Side-chain requirements of a nanobody modelled against a DinB family protein

A proline set between two aspartates in a loop was the most distinctive residue of the site studied here, on a DinB family protein from an Armatimonadota bacterium. No affinity was measured: every structure and binding outcome below was a computed prediction.

Target sequence: MTLPLPACLYLVNSLDNTPAALTALLSPLPTNDPIWDTSPDPDRFPLREIVAHLADWEDVWRERLERTLIEDNPLIPRPDINQRAEKQGYADADPQESLAHFQERRVRLTTWLRSLPTDAWSRPARFDRMGDLTMDGLVALALAHDSYHVRQISEWLAAD

Starting nanobody: QVQLVESGGGSAQPGGSLRLSCAVSGSIDRILYMGWFRQAPGKQRELVARIKVGSGYPNYADSVKGRFTISRDNGWNTVYLQSNSLKPEDSAVYYCNVIAYDAEKRLRLRYWGQGTQVTVSS

Residues were numbered sequentially along each chain, without an antibody numbering scheme. The target's proline, Pro42, and its loop were met by the nanobody's CDR1 and CDR3, while CDR2 faced the target helix bearing Gln83 and Glu86. All mutations were in the nanobody, and the partners named for its residues belong to the target. Each design was built on, and compared with, the best so far, termed the parent sequence.

1. In p.Tyr33Arg/p.Lys52Arg/p.Arg106Ser, the original Tyr33 (CDR1) and Lys52 (CDR2) had rested against Glu86, and Arg106 (CDR3) had hydrogen-bonded to Ser39, backbone to backbone. The predicted outcome was a loss of affinity, and the parent sequence was kept. Both new arginines formed salt bridges with Glu86, Arg52 also reached Asn82, and Ser106 retained the backbone bond, while the nanobody's Leu107 left Thr38. These contacts did not readily explain the loss.

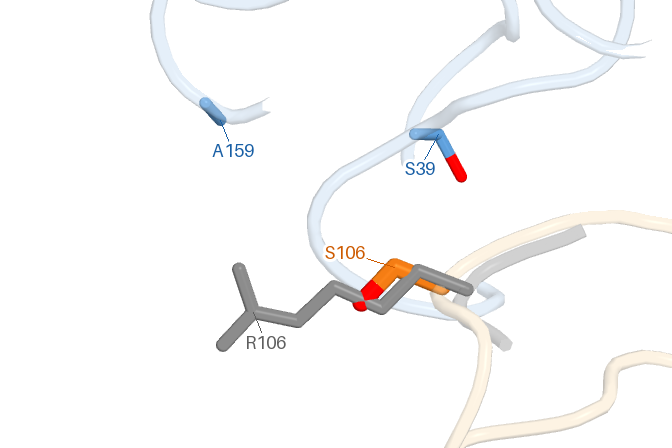
The p.Arg106Ser mutation near target Ser39 and Ala159, with the old side chain gray, the new one orange and target residues blue. The close-ups each come from a single predicted structure, whose polar contacts are dashed; some don't hold up in repeat predictions, and the text doesn't count them.

2. The design p.Arg30Trp/p.Tyr101Lys/p.Arg108Trp replaced three loop-facing residues. Arg30 (CDR1) had touched Pro42 and paired with Asp43. In CDR3, Tyr101 had covered Asp41 and Pro42 and bonded to the Ser39 backbone; Arg108 had bonded to the backbones of Asp37, Pro42 and Arg44, touched Pro46 and paired with Glu49. The design merited attention because it severely impaired predicted binding. No reliable complex emerged, perhaps because so much of the grip on one loop changed together.

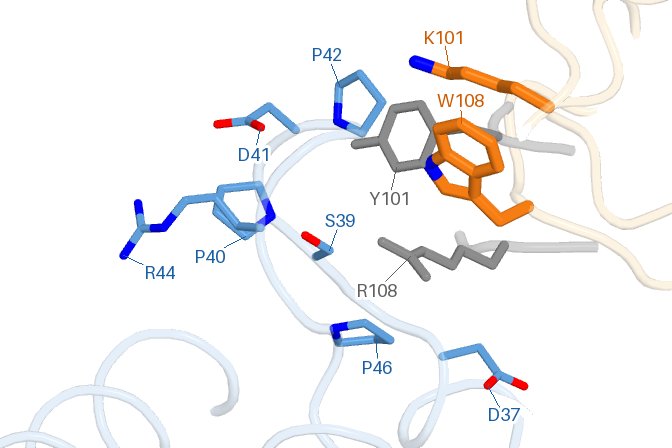
The p.Arg108Trp and p.Tyr101Lys mutations, overlaid on the earlier pose, beside target Asp37, Ser39, Pro42 and Pro46.

3. In p.Ile99Thr/p.Tyr101Phe, CDR3 exchanged an isoleucine that grazed Ala91 and the tyrosine bonded to Ser39. Judged against the parent sequence, the modelled hold was far looser. The nanobody could not be placed with confidence. Removing the tyrosine hydroxyl and making position 99 polar may both have contributed.

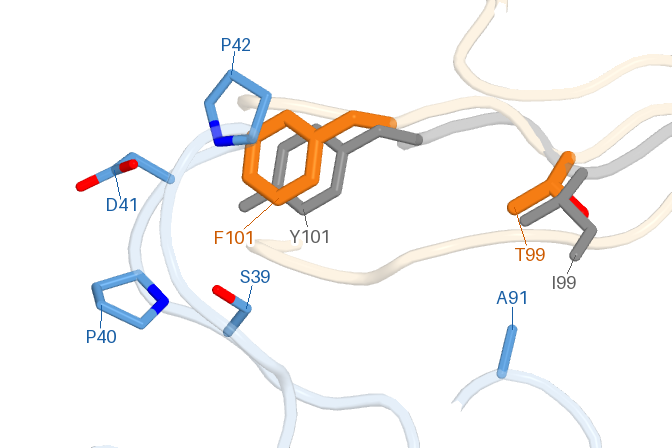
The p.Tyr101Phe and p.Ile99Thr mutations with target Ser39 to Pro42 and Ala91.

4. The mutation p.Arg110Gly removed a CDR3 side chain that paired with Asp92 and bonded to the Ala91 backbone, although it lay near the like-charged Arg48. Predicted binding was diminished. Gly110 made no lasting contact, and the nanobody's Tyr101 settled against Ser39. The arginine's attractions probably outweighed any repulsion, though glycine may also have loosened CDR3.

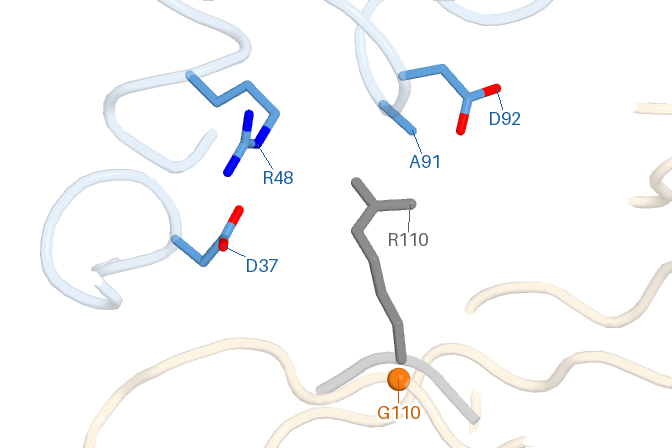
The p.Arg110Gly mutation with target Asp37, Arg48, Ala91 and Asp92.

5. For p.Tyr33Asp/p.Ile99Thr, which replaced the ring against Glu86 and the isoleucine near Ala91, the prediction was a loss of affinity. Neither new residue engaged the target. The nanobody gained contacts from Leu32 to Pro42, Asn59 to Glu86 and Asp62 to Lys87, but lost the salt bridge from Arg50 to Asp92 and the packing of Tyr57 against Gln83. A carboxylate facing Glu86 was plausibly repelled, although the threonine's share was unknown.

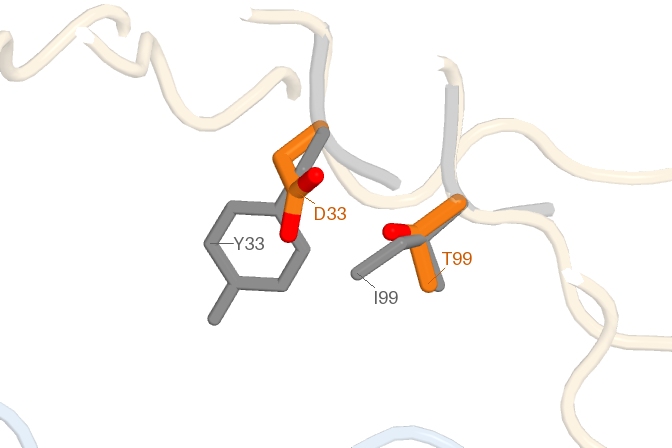
The p.Tyr33Asp and p.Ile99Thr mutations, with the old binder overlaid on the new pose and no target residue near enough to draw.

6. The design p.Arg30Met/p.Tyr101Phe altered two residues touching Pro42, one also paired with Asp43 and the other bonded to Ser39. It was of interest because it impaired modelled binding. Met30 still met Pro42, and Phe101 lay over Ser39, Asp41 and Pro42, but the salt bridge and hydrogen bond were gone. Nonpolar contact alone apparently served this acidic loop less well.

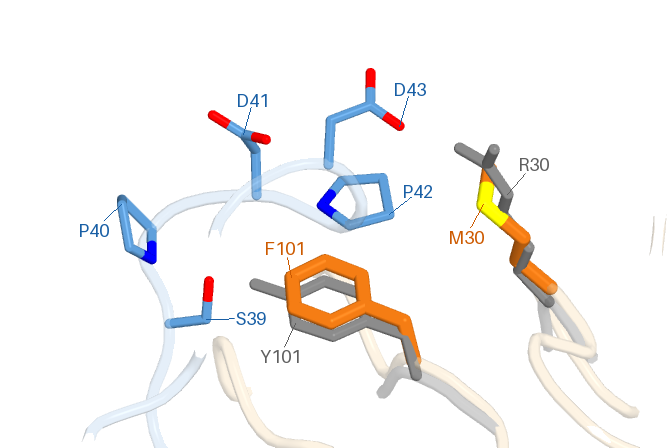
The p.Tyr101Phe and p.Arg30Met mutations with target Ser39 to Asp43.

7. The mutation p.Lys105Arg concerned a CDR3 residue with no persistent partner. The computed hold was neither appreciably firmer nor looser, so the parent sequence stood. Arg105 also stayed clear of the target, while the nanobody's Tyr101 added contact with Ser39. Exchanging positive side chains outside the interface presumably mattered little.

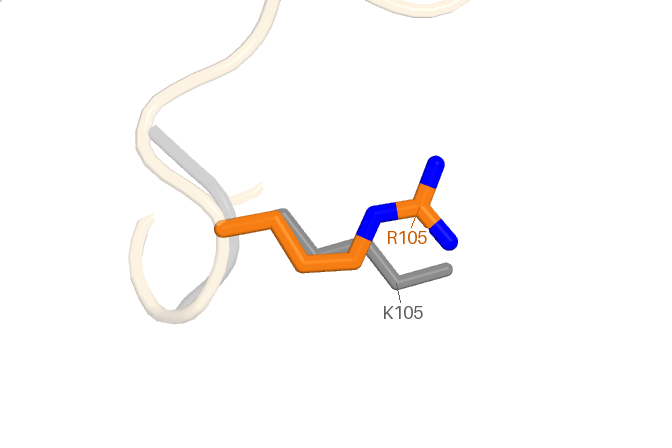
The p.Lys105Arg mutation, with no target residue near enough to draw.

8. In p.Tyr33Arg/p.Arg108Trp, the residues replaced were the tyrosine against Glu86 and the arginine reaching along the loop to Glu49. Predicted binding was greatly diminished, and no dependable arrangement was found. Both designs containing Trp108 had behaved this way, suggesting that its double ring was too bulky beside Pro46, although it was never tested alone.

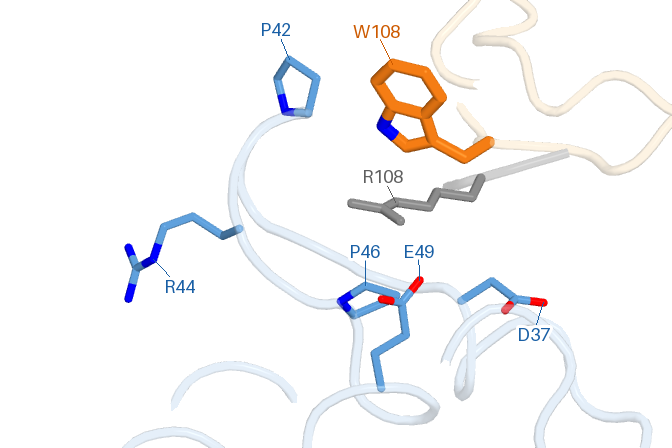
The p.Arg108Trp mutation, overlaid on the earlier pose, with target Asp37, Pro42, Arg44, Pro46 and Glu49.

9. The design p.Leu32Ser/p.Tyr33Phe changed adjacent CDR1 residues, which had brushed Pro42 and leaned on Glu86, respectively. The predicted outcome was a large loss of affinity, with the binding position left uncertain. The modest original contacts did not account for this; losing the leucine may have disturbed the shape of CDR1.

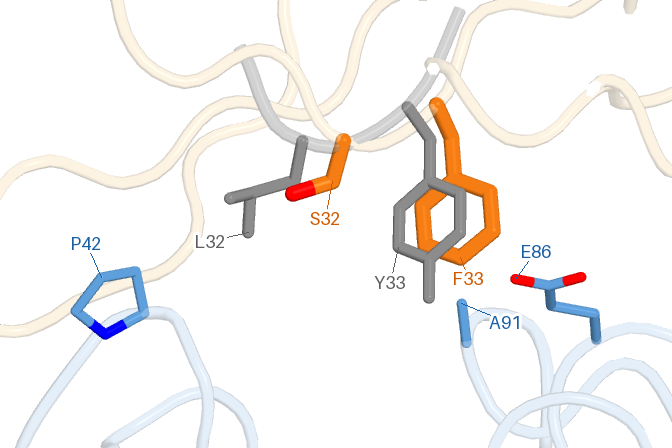
The p.Tyr33Phe and p.Leu32Ser mutations with target Pro42, Glu86 and Ala91.

10. The mutation p.Tyr57Leu removed a CDR2 ring that lay against Gln83 and Glu86 and hydrogen-bonded to the former. It deserved a look because it impaired predicted binding. Leu57 only skimmed Glu86. CDR3 also rearranged: Tyr101 and Arg106 lost their bonds to Ser39, and Arg108 gained one. The broad aromatic side chain therefore seemed to steady the whole nanobody against the helix.

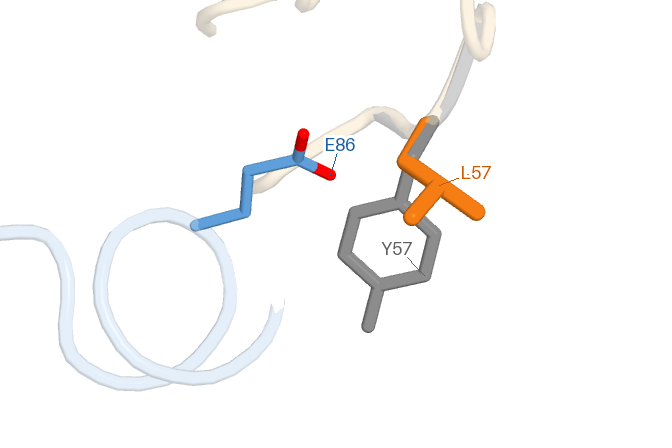
The p.Tyr57Leu mutation beside target Glu86, with the old binder overlaid on the new pose.

11. In p.Tyr33Trp/p.Tyr57Trp/p.Tyr101Arg, two tyrosines facing Glu86 and one covering Pro42 were replaced. Relative to the parent sequence, the modelled hold was much looser. No trustworthy complex was obtained. Crowding at the helix and loss of the ring on the loop were both possible causes.

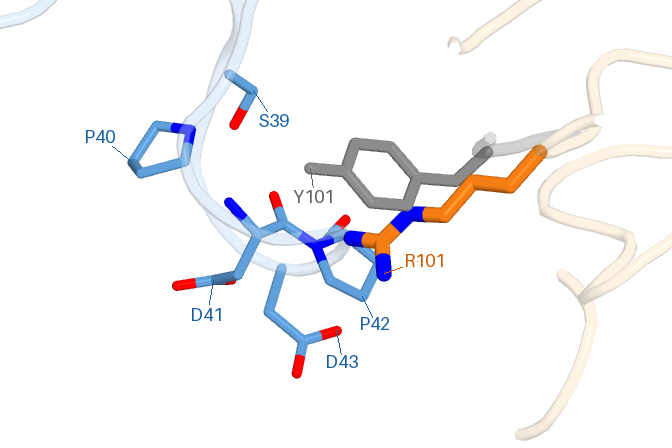
The p.Tyr101Arg mutation, overlaid on the earlier pose, with target Ser39 to Asp43.

12. The design p.Leu32Met/p.Tyr101Phe replaced the leucine at the edge of Pro42 and the tyrosine bonded to Ser39. Computed binding was diminished. Met32 made fuller contact with Pro42, and Phe101 covered the loop without the hydrogen bond. Every design containing Phe101 had fared worse, pointing to the hydroxyl, though always alongside another mutation.

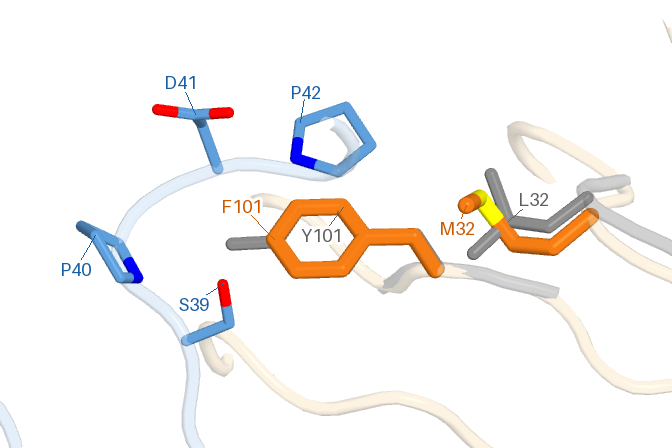
The p.Tyr101Phe and p.Leu32Met mutations with target Ser39 to Pro42.

13. In p.Tyr33Arg/p.Arg106Lys/p.Leu107Ile, the old residues had met Glu86, the Ser39 backbone, and Pro34 and Thr38, respectively. The predicted outcome was a gain of affinity, and this design became the parent sequence. Arg33 bridged Glu49 and Glu86 and touched Ala91. Lys106 kept the backbone bond and added Pro40, while Ile107 lay against Pro34 and Asp37. A positive charge between two glutamates was chemically apt, but Arg33 had also appeared in designs 1 and 8, so the gain could be assigned only to the combination.

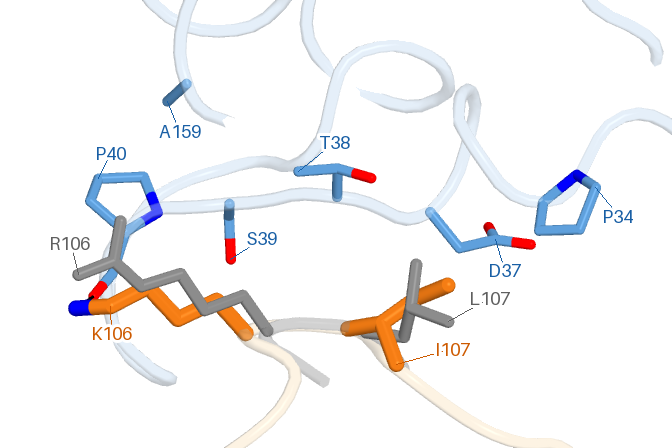
The p.Arg106Lys and p.Leu107Ile mutations with target Pro34 and Asp37 to Pro40.

14. The mutation p.Asn59Ala shortened a CDR2 residue that, in the new parent sequence, only grazed Glu86, Lys87 and Gly89. It was informative because it left predicted binding essentially unmoved, and it was not retained. Ala59 still brushed Glu86 and Lys87, suggesting that the amide had contributed little in this background.

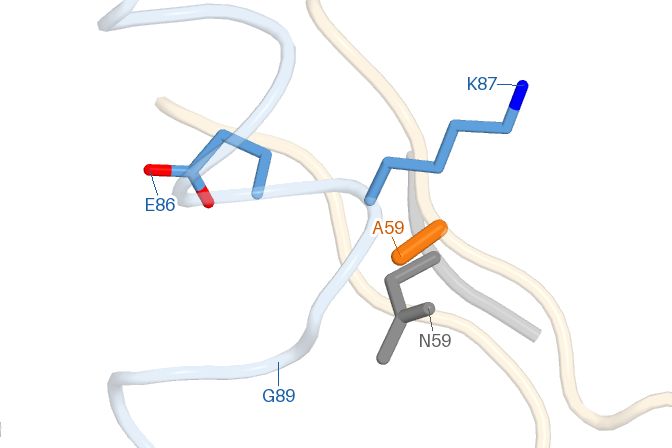
The p.Asn59Ala mutation with target Glu86, Lys87 and Gly89.

15. The design p.Pro58Leu/p.Ala103Tyr changed a CDR2 and a CDR3 residue, neither in sustained contact with the target. The modelled hold was firmer than that of the parent sequence, and both mutations were carried forward. Tyr103 lay against Pro42, whereas Leu58 remained out of contact. The nanobody's Asn59 bonded to the Glu86 backbone, and Arg33 left Ala91. Aromatic rings pack well against proline, making Tyr103 the likelier contributor, but Leu58 could have acted through the shape of CDR2.

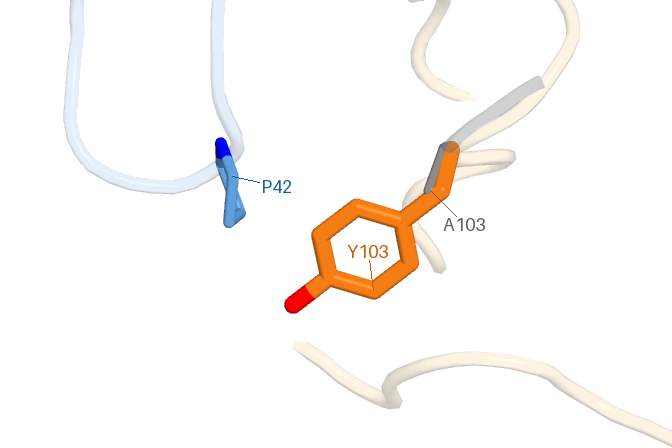
The p.Ala103Tyr mutation with target Pro42.

16. The mutation p.Arg108His replaced the arginine that bonded to the backbones of Asp37, Pro42 and Arg44, touched Pro46 and paired with Glu49. Predicted binding was enhanced, and the mutation was kept. His108 retained only the Asp37 backbone bond and the contact with Pro46. Elsewhere in the nanobody, Arg33 engaged Glu49 and Ala91 anew, and Tyr101 met Ser39. A compact ring may have fitted where tryptophan apparently did not, while leaving Glu49 to Arg33.

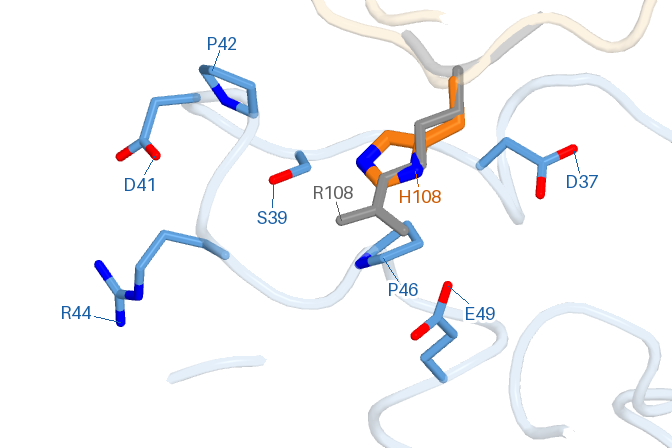
The p.Arg108His mutation with target Asp37, Pro42, Arg44, Pro46 and Glu49.

The best design was thus p.Tyr33Arg/p.Pro58Leu/p.Ala103Tyr/p.Arg106Lys/p.Leu107Ile/p.Arg108His. Its interface was confidently modelled, and its predicted binding far exceeded that of the starting nanobody.

Final sequence: QVQLVESGGGSAQPGGSLRLSCAVSGSIDRILRMGWFRQAPGKQRELVARIKVGSGYLNYADSVKGRFTISRDNGWNTVYLQSNSLKPEDSAVYYCNVIAYDYEKKIHLRYWGQGTQVTVSS

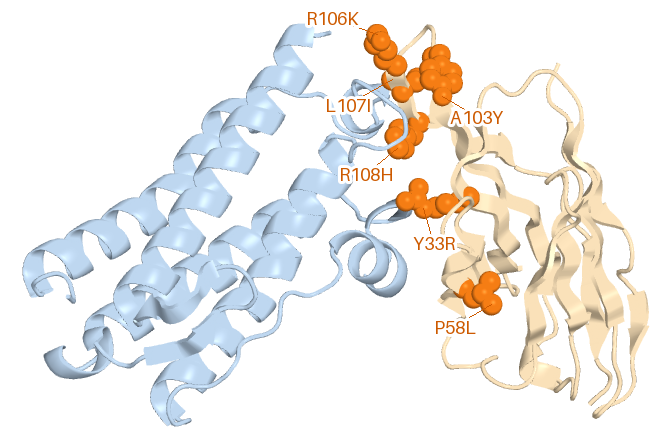
The whole final complex, with the target pale blue, the binder pale orange and side chains differing from the start as orange spheres.

At the target's Pro42 loop, the predictions favored nanobody tyrosines at 101 and 103, the former hydrogen-bonding to the loop backbone, with Arg30 paired to Asp43. Nanobody positions 106 to 108 ran along target Asp37 to Ser39, held partly by backbone bonds, and were best as lysine, isoleucine and histidine. The target's other acidic residues were matched by nanobody arginines: Arg33, in the right combination, for Glu49 and Glu86, and Arg50 and Arg110 for Asp92. The target's Gln83 helix was better served by tyrosine than leucine at nanobody position 57, whereas positions 59 and 105 tolerated the changes tried.

The predictions argued against the nanobody mutations p.Tyr57Leu and p.Arg110Gly, each tested alone. On the weaker evidence of combined mutations, they also disfavored tryptophan at 108, aspartate at 33, polar replacements at 32 or 99, and any tested substitute for Tyr101.